Engineer: The target is a protein containing a methylated-DNA-[protein]-cysteine S-methyltransferase DNA binding domain, and the site spans helices and neighbouring loops. The binder is a nanobody, with both chains numbered sequentially rather than by an antibody scheme.

Target: MSPFTAKVIGIIRTIPPGKVMTYGQIASLAGSPRGARQVARILHSMSKKHKLPWHRVISSKGEISLKDDEQKMALQFEGVKVTNWSINLSQFQYHPDKNA

Starting nanobody: QVQLVESGGGLVQPGGSLRLSCVASGFTVSSDDIDEMGWFRQAPGKEREGLSRIAMSDPSDTSYSDSVKGRFTISRDNAKNTVYLQMNSLKPEDTAVYYCARMILYASDGKSTFYWGQGTQVTVSS

Modelled complex:
Amino acid sequence: MSPFTAKVIGIIRTIPPGKVMTYGQIASLAGSPRGARQVARILHSMSKKHKLPWHRVISSKGEISLKDDEQKMALQFEGVKVTNWSINLSQFQYHPDKNA
Amino acid sequence: QVQLVESGGGLVQPGGSLRLSCVASGFTVSSDDIDEMGWFRQAPGKEREGLSRIAMSDPSDTSYSDSVKGRFTISRDNAKNTVYLQMNSLKPEDTAVYYCARMILYASDGKSTFYWGQGTQVTVSS
């Protein structure tokens, strides 16, 4: 497992219920700001093995895929407001390194 | 066969309280799975709204939507098959059908699956 992949997995595990992070945000925190597509591939291949809360990872626009009812309901279950398949990032985006 | 059965709904005056129960049966869940139960509601003409959830592995791991935080409390029994929603300070806007839900993120495939109860009506009216 590469150091980047290990950091991505560790970051995703820290997202608390009721909060989200973006692919680009995770990539930047893991040391590769241009690695958003690689974060998406890691989620696709590693979520089962590592039991990742993949529903808490969304696009930089604050959008979830149209007709992804499972992701929408999982977020709503945690108290995230989803309006027209969009999430208010200013309210729900998690920032783990803010003055730790 | 998996089943979620809600009870405890009814008619209550504004400012009143109700306690909802949800009994889960027929589920097989591994200790490696993520297993959460909680509540949604739906008022006529509105989208379904998530209210609260509790982790079945840790009863202190709870969260609430802003609309109910401070008024509603989720809890569960020691046997991990019943979840409760204590609803205090009820308002007319709390009038809705309340649904028990269970979300299981299966370790075997990494996919979240939702299971739903049939719903129980709560009406807050003077």

Analyst: Every structure and outcome here is computed rather than measured, with designs judged at their predicted interface. Each trial is built on, and compared with, the best design so far, the incumbent.

Engineer: How would p.Glu36Arg, in CDR1, change the interaction with the target?

Analyst: It is predicted to weaken it. The binder's Glu36 rests against target Phe77, near the like charge of Glu78. Reversing the charge looks attractive, but the variant cannot be placed reliably. Arginine may be too bulky here.

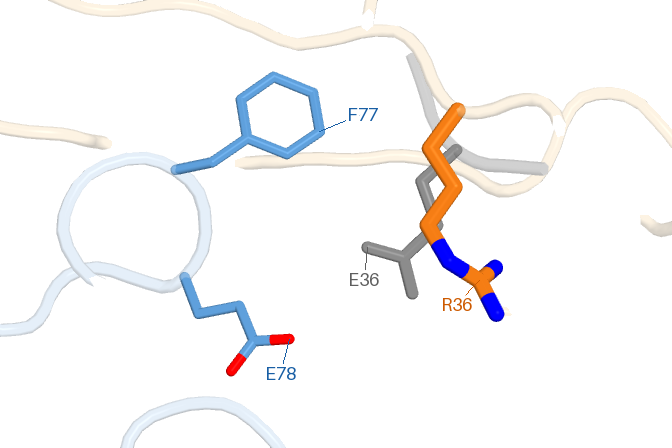
The p.Glu36Arg swap beside target Phe77 and Glu78, with the old side chain gray, the new one orange and target residues blue. Only one of the repeated predictions is pictured each time, with dashes for its possible hydrogen bonds; some don't hold up in repeat predictions, and the text doesn't count them.

Engineer: Is p.Gly38Tyr, also in CDR1, deleterious to binding?

Analyst: Yes, deleterious in the prediction. The binder's Gly38 only grazes target Phe77, and with tyrosine the binding arrangement becomes uncertain. Glycine may leave room that the target's ring needs.

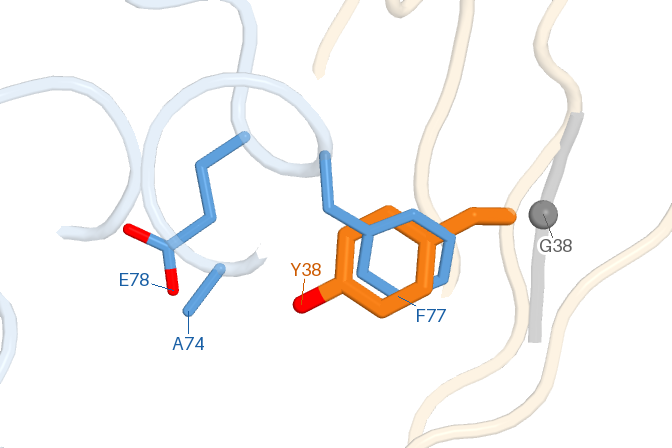
The p.Gly38Tyr variant laid onto the earlier design's pose, with target Ala74, Phe77 and Glu78.

Engineer: Real talk, is p.Met37Glu together with p.Phe114Val bad news for binding?

Analyst: Yes, predicted binding suffers. Met37 in CDR1 brushes target Phe77, while Phe114 in CDR3 lies against target Met73, Ala74 and Phe77. No dependable complex emerges, and this trial cannot divide the blame between the swaps.

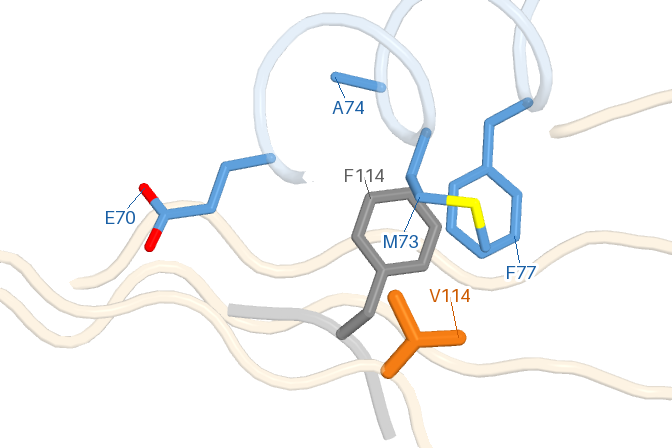
The p.Phe114Val swap with target Glu70, Met73, Ala74 and Phe77.

Engineer: What would p.Phe114Asn do to the interaction?

Analyst: It is expected to weaken it. The new contacts are uncertain, but a small polar amide is probably a poor substitute for a ring covering the target's hydrophobic Met73, Ala74 and Phe77.

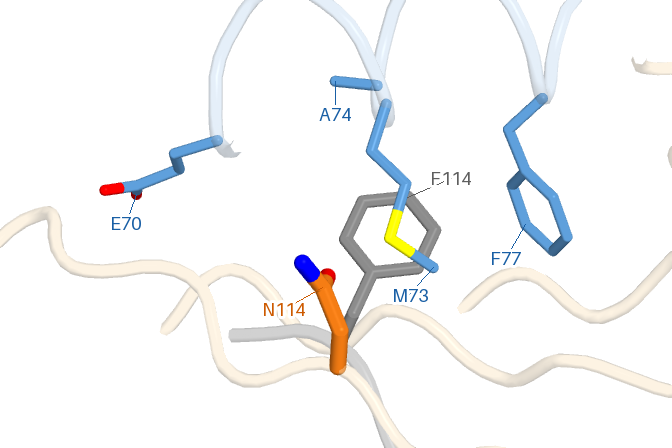
The p.Phe114Asn swap with target Glu70, Met73, Ala74 and Phe77.

Engineer: Is p.Arg53Phe, in CDR2, deleterious?

Analyst: Yes, it is modelled as deleterious. The binder's Arg53 lies along target Pro17, Phe77 and Glu78, whereas the variant has no trustworthy placement. A rigid, neutral ring may lack the reach and charge that suit the acidic Glu78.

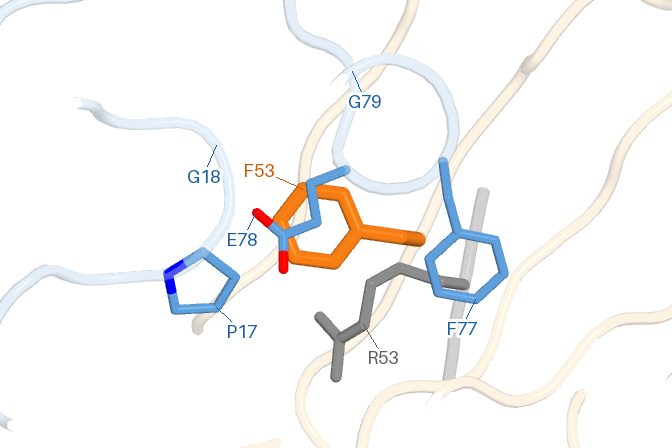
The p.Arg53Phe swap with target Pro17, Phe77 and Glu78.

Engineer: Is p.Phe114Val on its own bad news?

Analyst: Yes, computed binding suffers, so this swap does harm even without p.Met37Glu. The complex is again uncertain. Since valine is hydrophobic too, the target's patch around Met73 and Phe77 seems to need a larger or aromatic side chain.

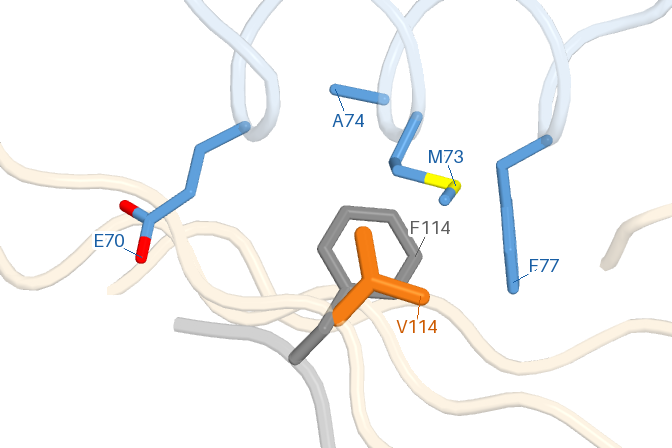
The p.Phe114Val swap beside target Glu70, Met73, Ala74 and Phe77.

Engineer: How would p.Ser112Leu, in CDR3, change the interaction?

Analyst: It is predicted to strengthen it, and this variant becomes the incumbent. Serine scarcely reaches target Trp54 and Glu70; leucine fits against both, plus His55 and Ala74, probably filling unused space.

Elsewhere, binder Ser31 gains a backbone hydrogen bond to target Lys51, and binder Ala101 meets target Phe77. Binder Glu36 trades its packing against Phe77 for a salt bridge with target Arg56. Binder Asp32 loses its salt bridge to Lys51, and framework Phe40 leaves target Gln76.

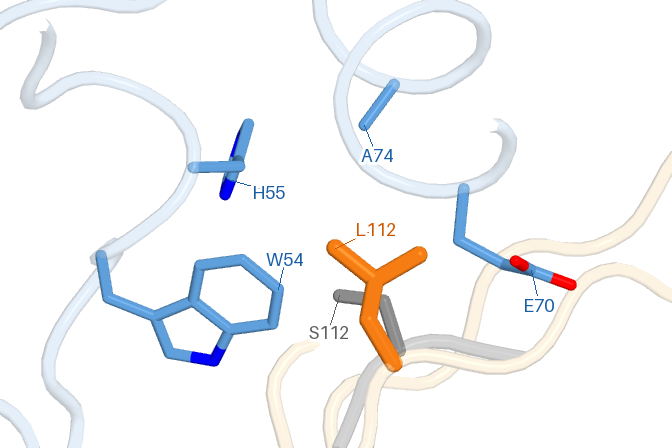
The p.Ser112Leu swap with target Trp54, His55, Glu70 and Ala74.

Engineer: Is p.Leu105Phe, in the same loop, deleterious?

Analyst: Yes, severely so in the prediction. The binder's Leu105 sits against target Trp54, and phenylalanine leaves no credible arrangement. The space beside this target loop may fit a branched chain but not a wider ring.

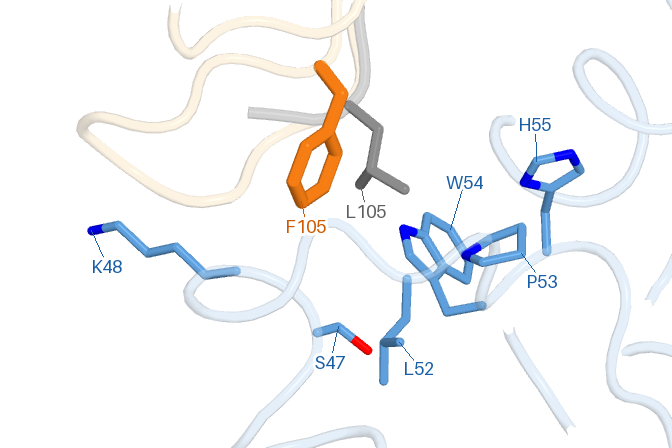
The p.Leu105Phe swap with target Ser47, Lys48, Leu52, Pro53, Trp54 and His55.

Engineer: Is p.Glu36Ala bad news for binding?

Analyst: No, good news: predicted binding rises sharply, and Ala36 joins Leu112 in the incumbent. Glutamate pairs with target Arg56 but sits near the negative Glu78; alanine just brushes target Phe77. Removing that repulsion, and the cost of burying a charge, may outweigh the lost salt bridge. Given arginine's earlier result, small and neutral seems to suit this position.

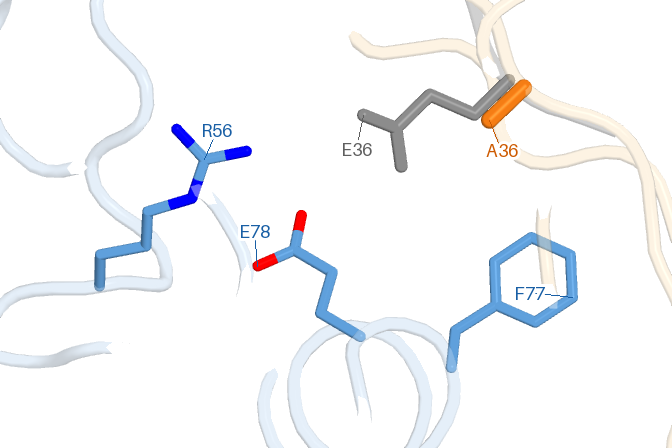
The p.Glu36Ala swap with target Arg56, Phe77 and Glu78.

Engineer: How would p.Leu112Thr affect the interaction?

Analyst: It is expected to weaken it greatly. Leucine's contacts with target Trp54, His55, Glu70 and Ala74 dwindle to light touches on Trp54 and Glu70. Binder Ala107 gains contact with target Lys51, but binder Ser31 loses its hydrogen bond there, and binder Ile34 leaves target Lys51 and Pro53. Like serine, threonine is probably too short and polar.

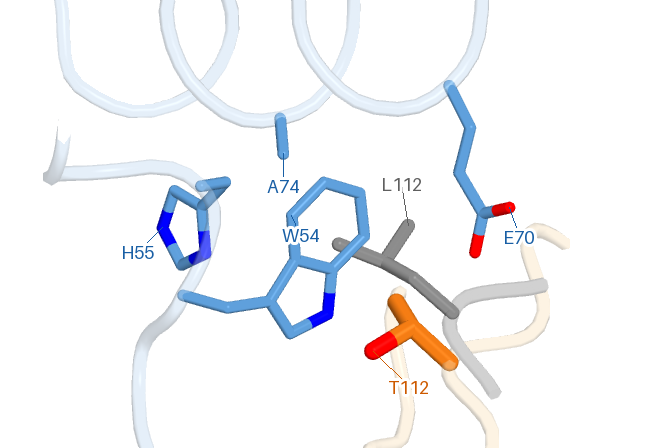
The p.Leu112Thr swap with target Trp54, His55, Glu70 and Ala74.

Engineer: Is p.Ser31Asp combined with p.Leu112Ile deleterious?

Analyst: No, the pair is predicted to be advantageous, and both swaps enter the incumbent. Asp31 in CDR1 keeps the backbone hydrogen bond to target Lys51, and its negative charge may suit that lysine. Binder Ile112 retains target Trp54, His55 and Glu70 but gives up Ala74. The contacts don't explain the gain, and neither swap can take sole credit.

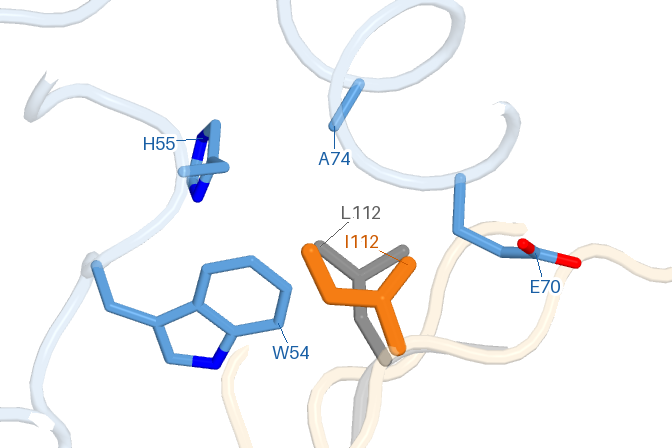
The p.Leu112Ile swap with target Trp54, His55, Glu70 and Ala74.

Engineer: Real talk, is p.Ala107Ile, in CDR3, bad news?

Analyst: Yes, modelled binding suffers. Alanine skims target Ser47, Lys48 and Lys49, while isoleucine leans on target His50. Despite that new contact, this polar, lysine-rich stretch may offer little reward for hydrophobic bulk.

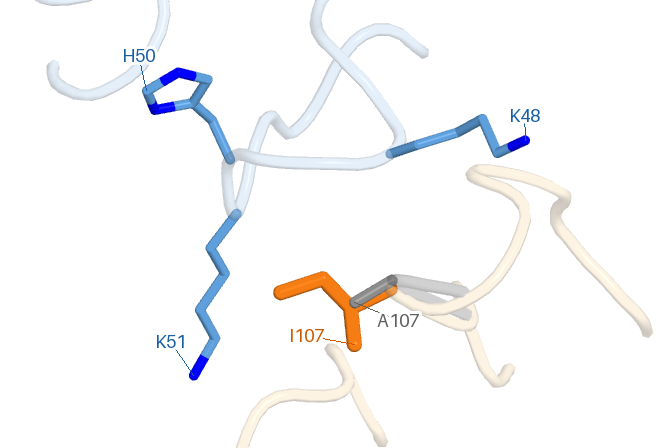
The p.Ala107Ile swap with target Lys48, His50 and Lys51.

Engineer: How would p.Arg53Gly change the interaction?

Analyst: It is predicted to weaken it greatly. Glycine makes a backbone-to-backbone hydrogen bond with target Phe77, and binder Ala36 settles against that ring, but arginine's packing with target Pro17, Phe77 and Glu78 disappears. With phenylalanine also losing, length and positive charge may both matter.

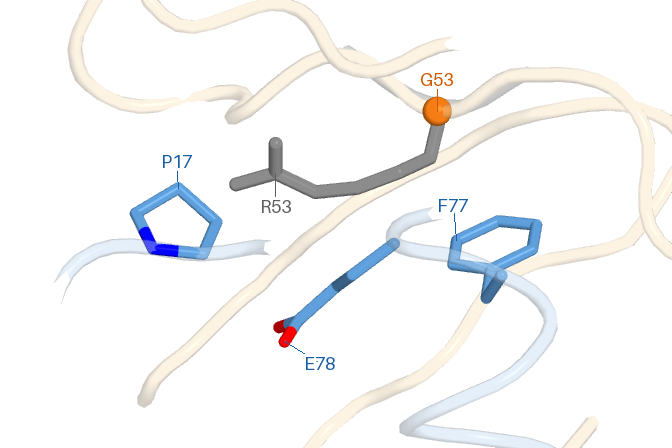
The p.Arg53Gly swap with target Pro17, Phe77 and Glu78.

Engineer: Is p.Asp109Ser, in CDR3, deleterious?

Analyst: No, it is computed to be about neutral, and the incumbent stays. Either residue makes only glancing contact with target Lys48, suggesting that the negative charge contributes little.

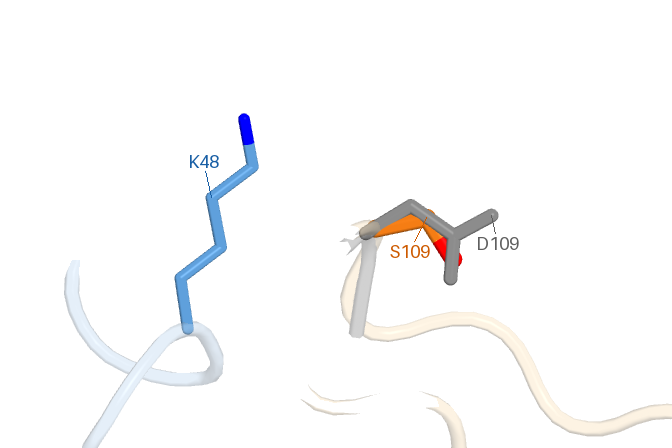
The p.Asp109Ser swap with target Lys48.

Engineer: Is p.Met103Arg, also in CDR3, bad news?

Analyst: Yes, predicted binding suffers badly. Both side chains lie against target Ala74 and Phe77, but arginine probably pays for putting a charge on that nonpolar surface. Binder Ile34 also loses contact with target Pro53, and binder Gly110 loses its backbone hydrogen bond to target Trp54.

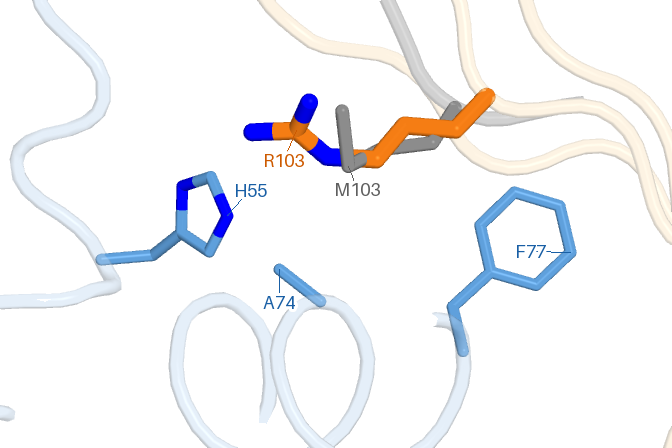
The p.Met103Arg swap with target His55, Ala74 and Phe77.

Engineer: How would p.Asp109Thr change the interaction?

Analyst: By the prediction, it likely wouldn't change it, so the incumbent stands. Threonine, like aspartate and serine, hardly reaches target Lys48, which fits a tolerant position at the rim.

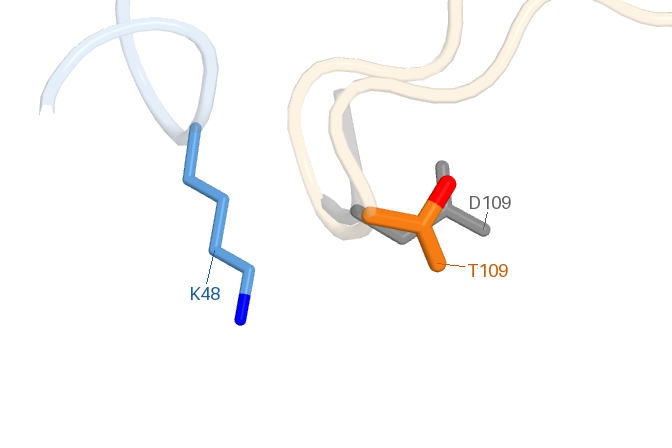
The p.Asp109Thr swap with target Lys48.

Engineer: Which design comes out best overall?

Analyst: The one carrying p.Ser31Asp, p.Glu36Ala and p.Ser112Ile relative to the start. Its predicted binding is far better than the starting design's, and its interface is modelled with confidence.

Final nanobody: QVQLVESGGGLVQPGGSLRLSCVASGFTVSDDDIDAMGWFRQAPGKEREGLSRIAMSDPSDTSYSDSVKGRFTISRDNAKNTVYLQMNSLKPEDTAVYYCARMILYASDGKITFYWGQGTQVTVSS

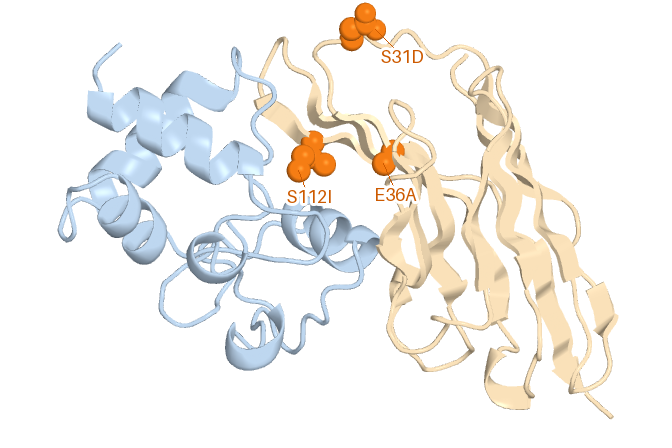
The whole final complex, with the target pale blue, the binder pale orange and the side chains that differ from the start as orange spheres.

Engineer: So what does this target want from a binder?

Analyst: The predictions favor hydrophobic cover over two patches. The target's helical face of Met73, Ala74 and Phe77 takes binder Met103 and the aromatic Phe114, supported by Phe40, Ala101 and Trp116. The region around target Trp54 takes leucine at binder position 105 and isoleucine or leucine at 112, alongside a backbone hydrogen bond from binder Gly110.

Around those patches, they favor the binder's long, positive Arg53 beside target Glu78, a small neutral residue at binder position 36, and glycine over tyrosine at 38. In CDR1, Asp31 and Ile34 hold the target loop around Lys51, while binder position 109 accepts aspartate, serine or threonine.

They disfavor charge at binder positions 36 and 103, short polar residues at 112, smaller replacements for Phe114, the loss of Arg53, and added bulk at 38, 105 or 107.